Biochemist: The target is a YCII-related domain-containing protein from Micrococcales.

Target sequence: MSDDGRPSNLTSPDERTTSPTTDRYDESEDDMPEDDLPETVWFALQHSRGPTVPAGTAVADDPGIAEHYAFLRRRLAAGQLVAAGPLADEPGAGLTVLAVDTLDEAERLATRDDQSVVAGVLTVRVRPWRVVLRGSAR

Starting minibinder: SKWILGKFARYLKHVDRPLDKEELREISEVHLGIYRRAVKKATGKEPSPEEVEEVRKRMYAQIDEYLASQ

Structural biologist: None of these binders has been made or tested, so all structures and binding effects are predictions.

Biochemist: The first mutation is I27L, in the binder's second helix, where isoleucine rests against the target's V118. What happens?

Structural biologist: The design underperforms the start in silico. Leucine only grazes V118, and the binder's R37 loses its hydrogen bond to the target's Q115. Leucine is just as hydrophobic but branches farther from the backbone, so shape probably matters here.

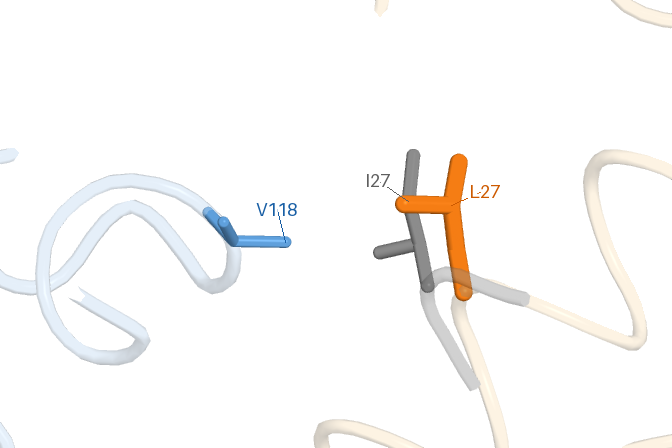
I27L beside the target's V118, with the old side chain in gray, the new one in orange and the target in blue. The close-ups each come from a single predicted structure, whose polar contacts are dashed; the text counts only contacts that most of the models share.

Biochemist: In the first helix, K7 hydrogen-bonds to the backbone of the target's T52 and forms a salt bridge with its D62. What does K7I do?

Structural biologist: Computed binding goes down sharply. Isoleucine lies against the target's P54 instead, and the R37 bond to Q115 disappears. A stiff, branched side chain may be unable to follow lysine's path to T52, and it offers D62 nothing in return.

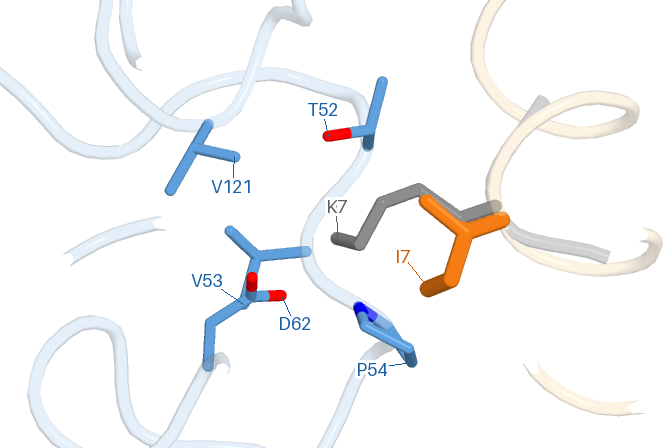
K7I with the target's T52, P54 and D62.

Biochemist: I34, in the second helix, sits against the target's helical residues G64 and E67. How does I34S fare?

Structural biologist: It is a much poorer predicted binder, with no reliable placement from which to read contacts. Glycine leaves room for a bulky neighbor, and small, polar serine probably cannot fill that space.

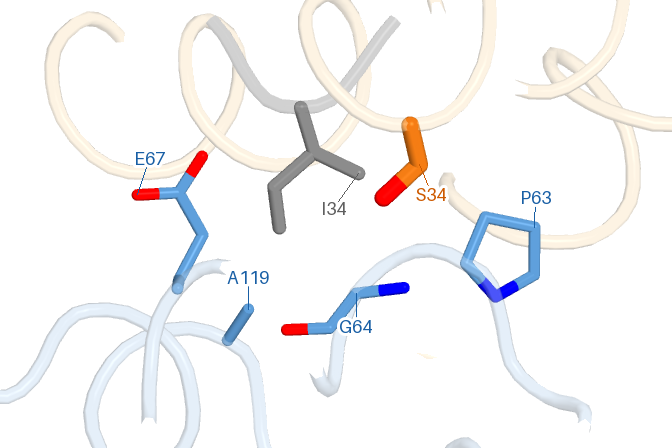
I34S near the target's P63, G64 and E67.

Biochemist: Back at the lysine that links to the target's T52 and D62, what about K7M?

Structural biologist: Computed binding is about unchanged, so the start remains the best design so far. Methionine leans on T52 without lysine's polar bonds, while the binder's H31 gains a hydrogen bond to the target's A119 backbone. The salt bridge seems dispensable when a flexible side chain keeps contact with T52.

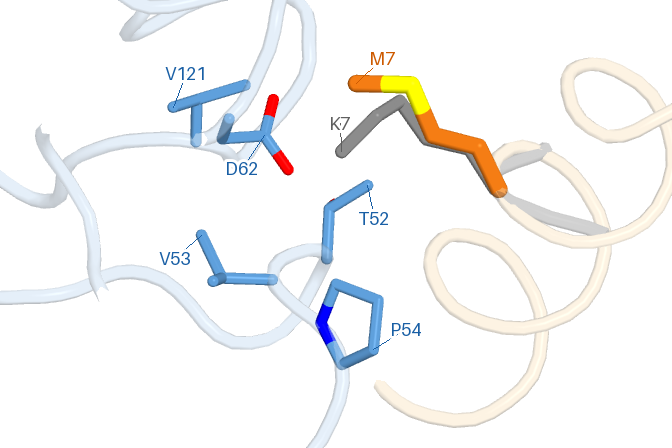
K7M with the target's T52, P54 and D62.

Biochemist: A38, in the second helix, just brushes the target's P63. What comes of A38V?

Structural biologist: The modelled interface deteriorates badly. Valine makes fuller contact with P63, so the contacts alone don't explain it. It may crowd a tight spot, and it is less suited to a helix than alanine.

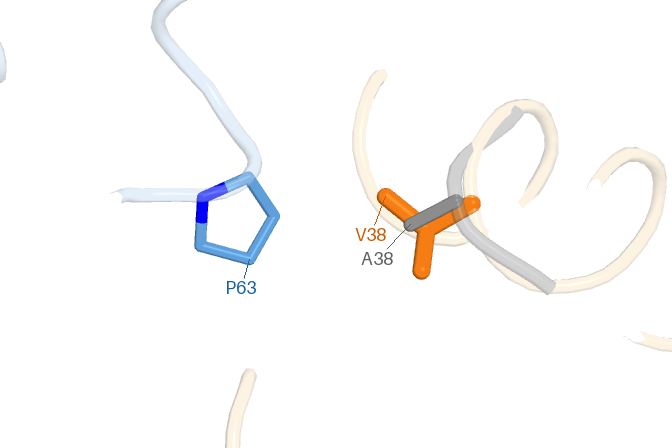
A38V beside the target's P63.

Biochemist: How about I34N, replacing the isoleucine that covers the target's G64 and E67?

Structural biologist: This design underperforms by a wide margin in silico, and its position on the target is uncertain. Asparagine is closer to isoleucine in size than serine is, which suggests that the site also needs a nonpolar surface.

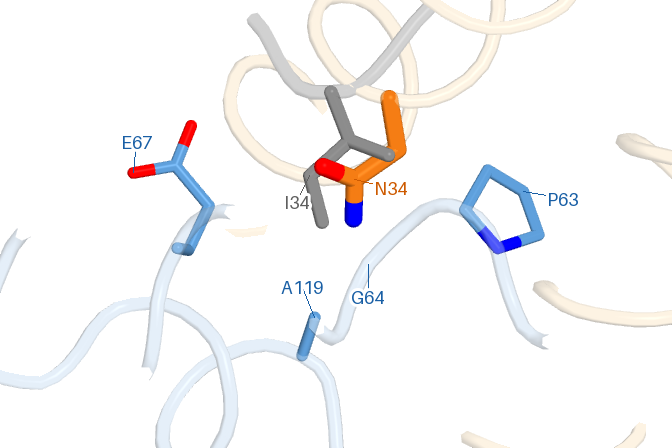
I34N near the target's P63, G64 and E67.

Biochemist: R10, in the first helix, lies along the target's loop residues T52 and P54 and hydrogen-bonds to the T52 backbone. What follows from R10G?

Structural biologist: Computed binding goes down steeply. Glycine hardly reaches T52, the binder's Y11 leaves that residue, and its I34 leaves the target's G64. Arginine probably anchors this loop, and glycine may also loosen the helix.

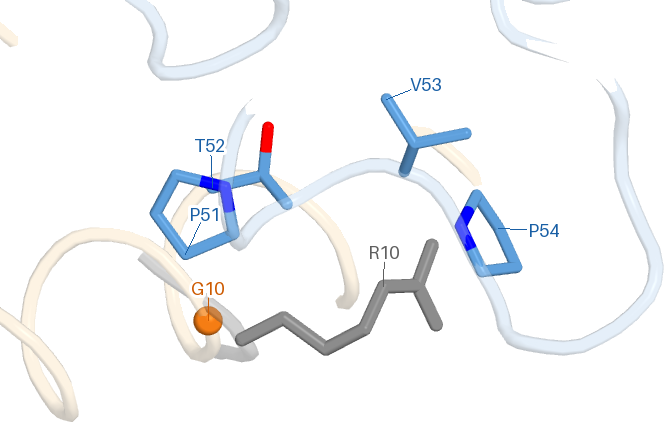
R10G with the target's P51, T52 and P54.

Biochemist: K7R again replaces the lysine bonded to the target's T52 and D62. How does it compare?

Structural biologist: It outperforms the start in silico and becomes the best design so far. Arginine keeps the D62 salt bridge and rests against T52, though without the backbone hydrogen bond. Its broad, flat tip may serve both neighbors well enough to outweigh losing the Y11 contact with T52 and the R37 bond to Q115.

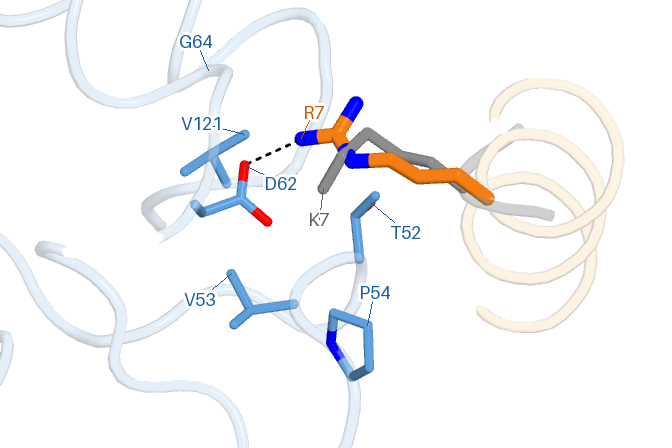
K7R with the target's T52, D62 and G64.

Biochemist: With R7 carried forward, what does V30A do? This second-helix valine touches the target's Q115 and V118.

Structural biologist: The modelled interface holds about level, and valine stays. Alanine touches both residues and also the target's A119. Elsewhere, R7 gains hydrogen bonds to T52, and Y11 touches it again. A methyl group appears sufficient at position 30.

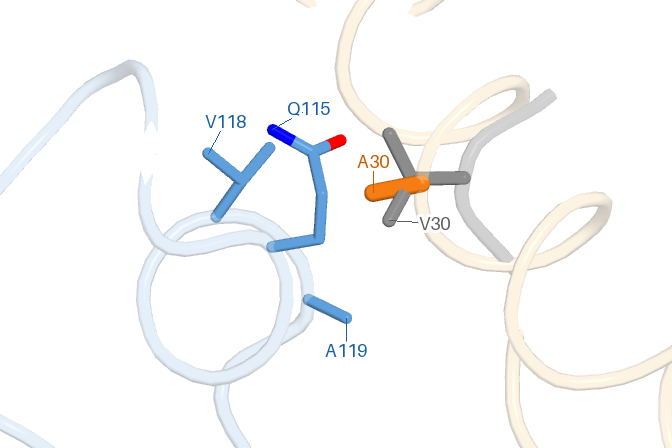
V30A with the target's Q115, V118 and A119.

Biochemist: And I27F, at the isoleucine lying against the target's V118?

Structural biologist: It is a poorer predicted binder than the best design so far. Phenylalanine keeps V118 and reaches the target's R112, so the contacts give no clear cause. Taken with leucine, it suggests a preference for isoleucine's compact shape.

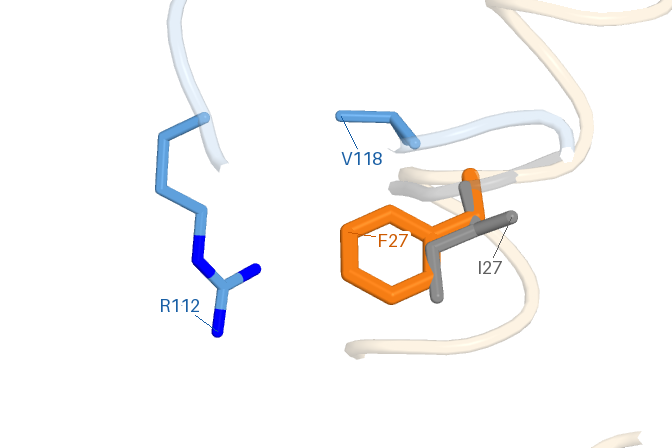
I27F with the target's R112 and V118.

Biochemist: In the best design so far, I34 meets the target's P63 as well as G64 and E67. What does I34T give?

Structural biologist: Computed binding goes down. Threonine keeps only P63. The binder's H31 gains a bond to the A119 backbone, but R10 loses its bond to T52 and V30 comes off V118. Threonine branches like isoleucine, which may explain why the drop is milder than with serine or asparagine, but it is probably still too small and polar.

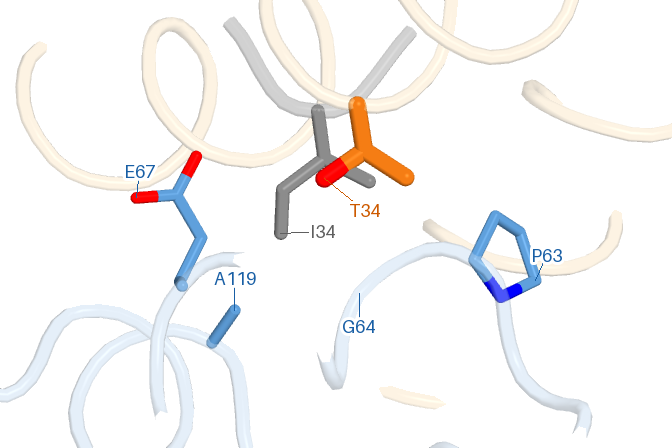
I34T with the target's P63, G64 and E67.

Biochemist: H14, in the first helix, sits against the target's P51. What is the result of H14V?

Structural biologist: The modelled interface deteriorates. Valine still touches P51, and the binder's R7 and Y11 even gain contacts with T52, so the reason is unclear. Perhaps histidine's flat ring covers proline better.

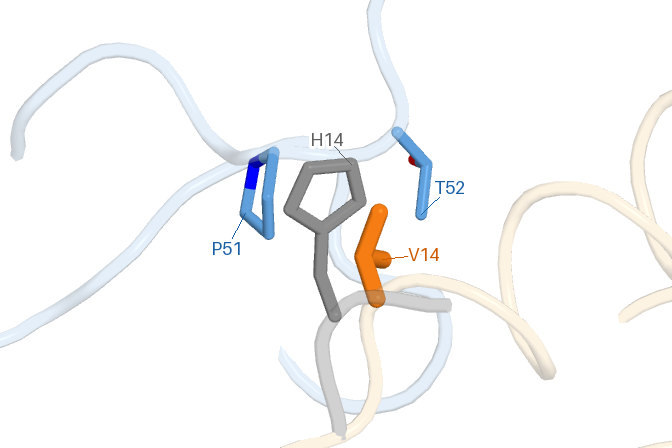
H14V with the target's P51 and T52.

Biochemist: R37, in the second helix, lies against the target's E67 and forms a salt bridge with it. What about R37H?

Structural biologist: It performs about the same in silico and is not adopted. Histidine gives up E67 and only skims the target's A66. That salt bridge seems to add little, perhaps because water competes for the charges.

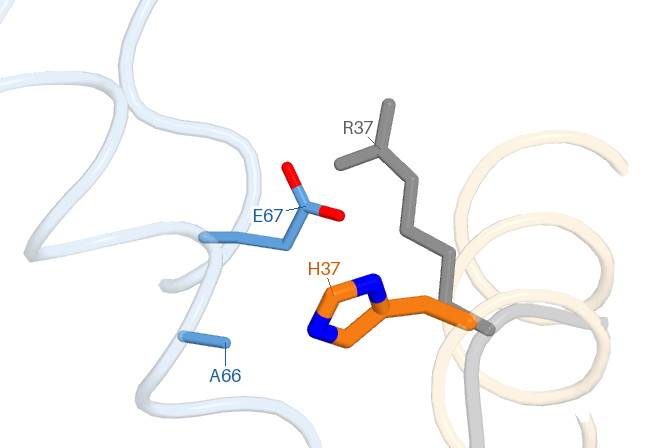
R37H with the target's A66 and E67.

Biochemist: R7 rests on the target's T52 and pairs with its D62. How does R7H do?

Structural biologist: It is a better predicted binder and takes over as the best design so far. Histidine stays against T52 and hydrogen-bonds to D62, while the binder's R37 regains its bond to Q115. A compact ring may satisfy both neighbors with less flexibility to lose, and a full positive charge seems unnecessary.

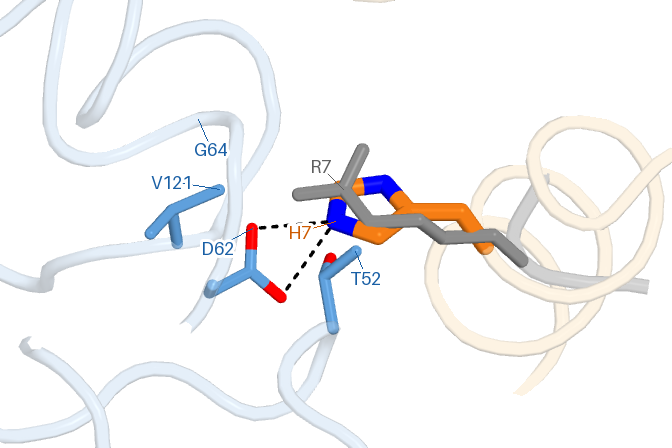
R7H with the target's T52, D62 and G64.

Biochemist: Now that H7 is in place, the first helix's Y11 touches the target's A119. What happens with Y11Q?

Structural biologist: Computed binding hardly moves, so tyrosine is kept. Glutamine touches the target's T52 and A119 and hydrogen-bonds to its V118 backbone. These contacts may simply make up for the lost ring.

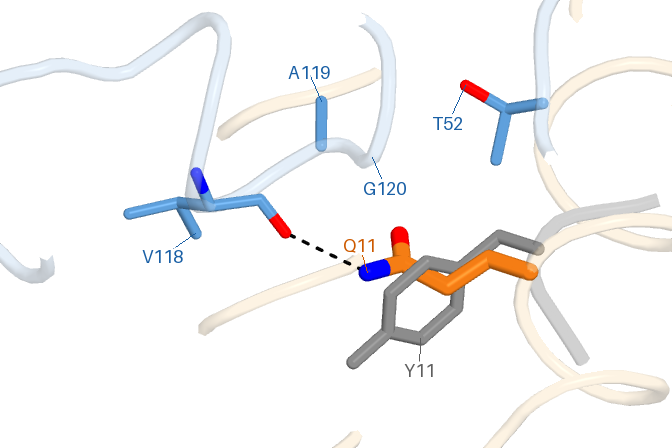
Y11Q with the target's T52, V118 and A119.

Biochemist: What about R10H, at the arginine that spans the target's T52 and P54 and bonds to the T52 backbone?

Structural biologist: The design underperforms heavily in silico. Histidine still touches both residues, and the binder's Y11 returns to T52, but the hydrogen bond from position 10 shifts to the target's P51 backbone. Glycine also loses the T52 bond, so arginine's reach to that spot may be what counts.

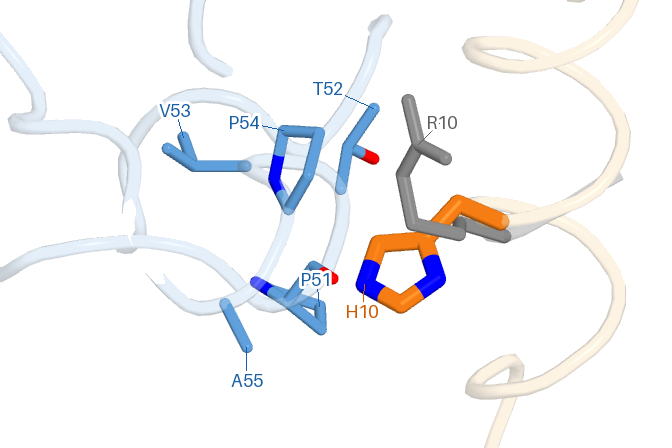
R10H with the target's P51, T52 and P54.

Biochemist: V30 still contacts the target's Q115 and V118. How does V30G turn out?

Structural biologist: The modelled interface deteriorates greatly. Glycine is left with only a faint touch on Q115, and the binder's R37 loses its bond to that residue. Since alanine is tolerated, the likely causes are removing the remaining side-chain carbon and weakening the helix.

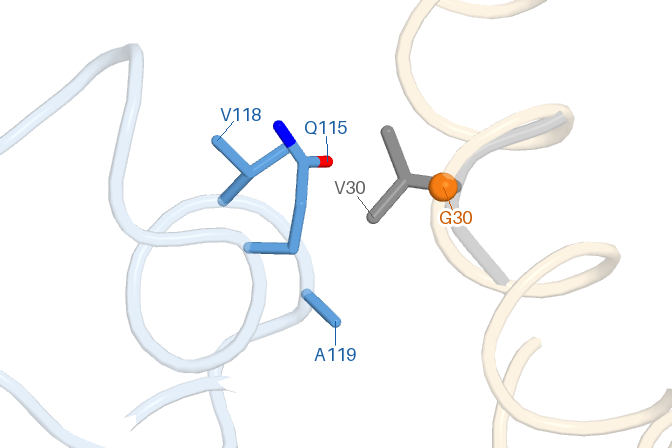
V30G with the target's Q115, V118 and A119.

Biochemist: Which design is best overall?

Structural biologist: The one with histidine at position 7, reached through K7R and then R7H. With K7H as its only net mutation, it is a far better predicted binder than the start, and its interface is modelled with confidence.

Final sequence: SKWILGHFARYLKHVDRPLDKEELREISEVHLGIYRRAVKKATGKEPSPEEVEEVRKRMYAQIDEYLASQ

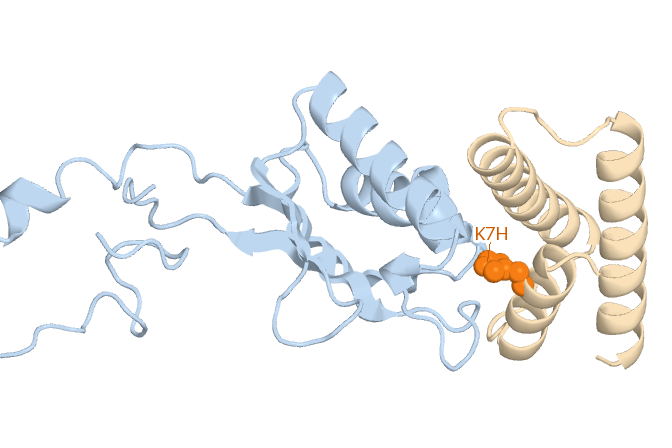
The whole final complex, with the target in pale blue, the binder in pale orange and the K7H side chain as orange spheres.

Biochemist: So what does this target want from a binder?

Structural biologist: Along the binder's first helix, the predictions favor a side chain at position 7 that both rests on the target's T52 and bonds to its D62, with histidine ahead of arginine. They favor arginine at 10, reaching the T52 backbone, and histidine at 14, against P51. The binder's W3 touches the target's P63 and its H31 bonds to the A119 backbone, though neither is varied here.

Along the second helix, they favor bulky, nonpolar isoleucine at 34, over the target's P63, G64 and E67. Position 30 needs at least a methyl group facing Q115 and V118, and isoleucine at 27 and alanine at 38 are best retained. There is more latitude at 11, which accepts glutamine, and at 37, which accepts histidine.

The predictions argue against isoleucine at 7, glycine or histidine at 10, valine at 14 or 38, leucine or phenylalanine at 27, glycine at 30, and small polar residues at 34. Throughout, they appear to reward a well-fitting shape more than extra contacts or salt bridges.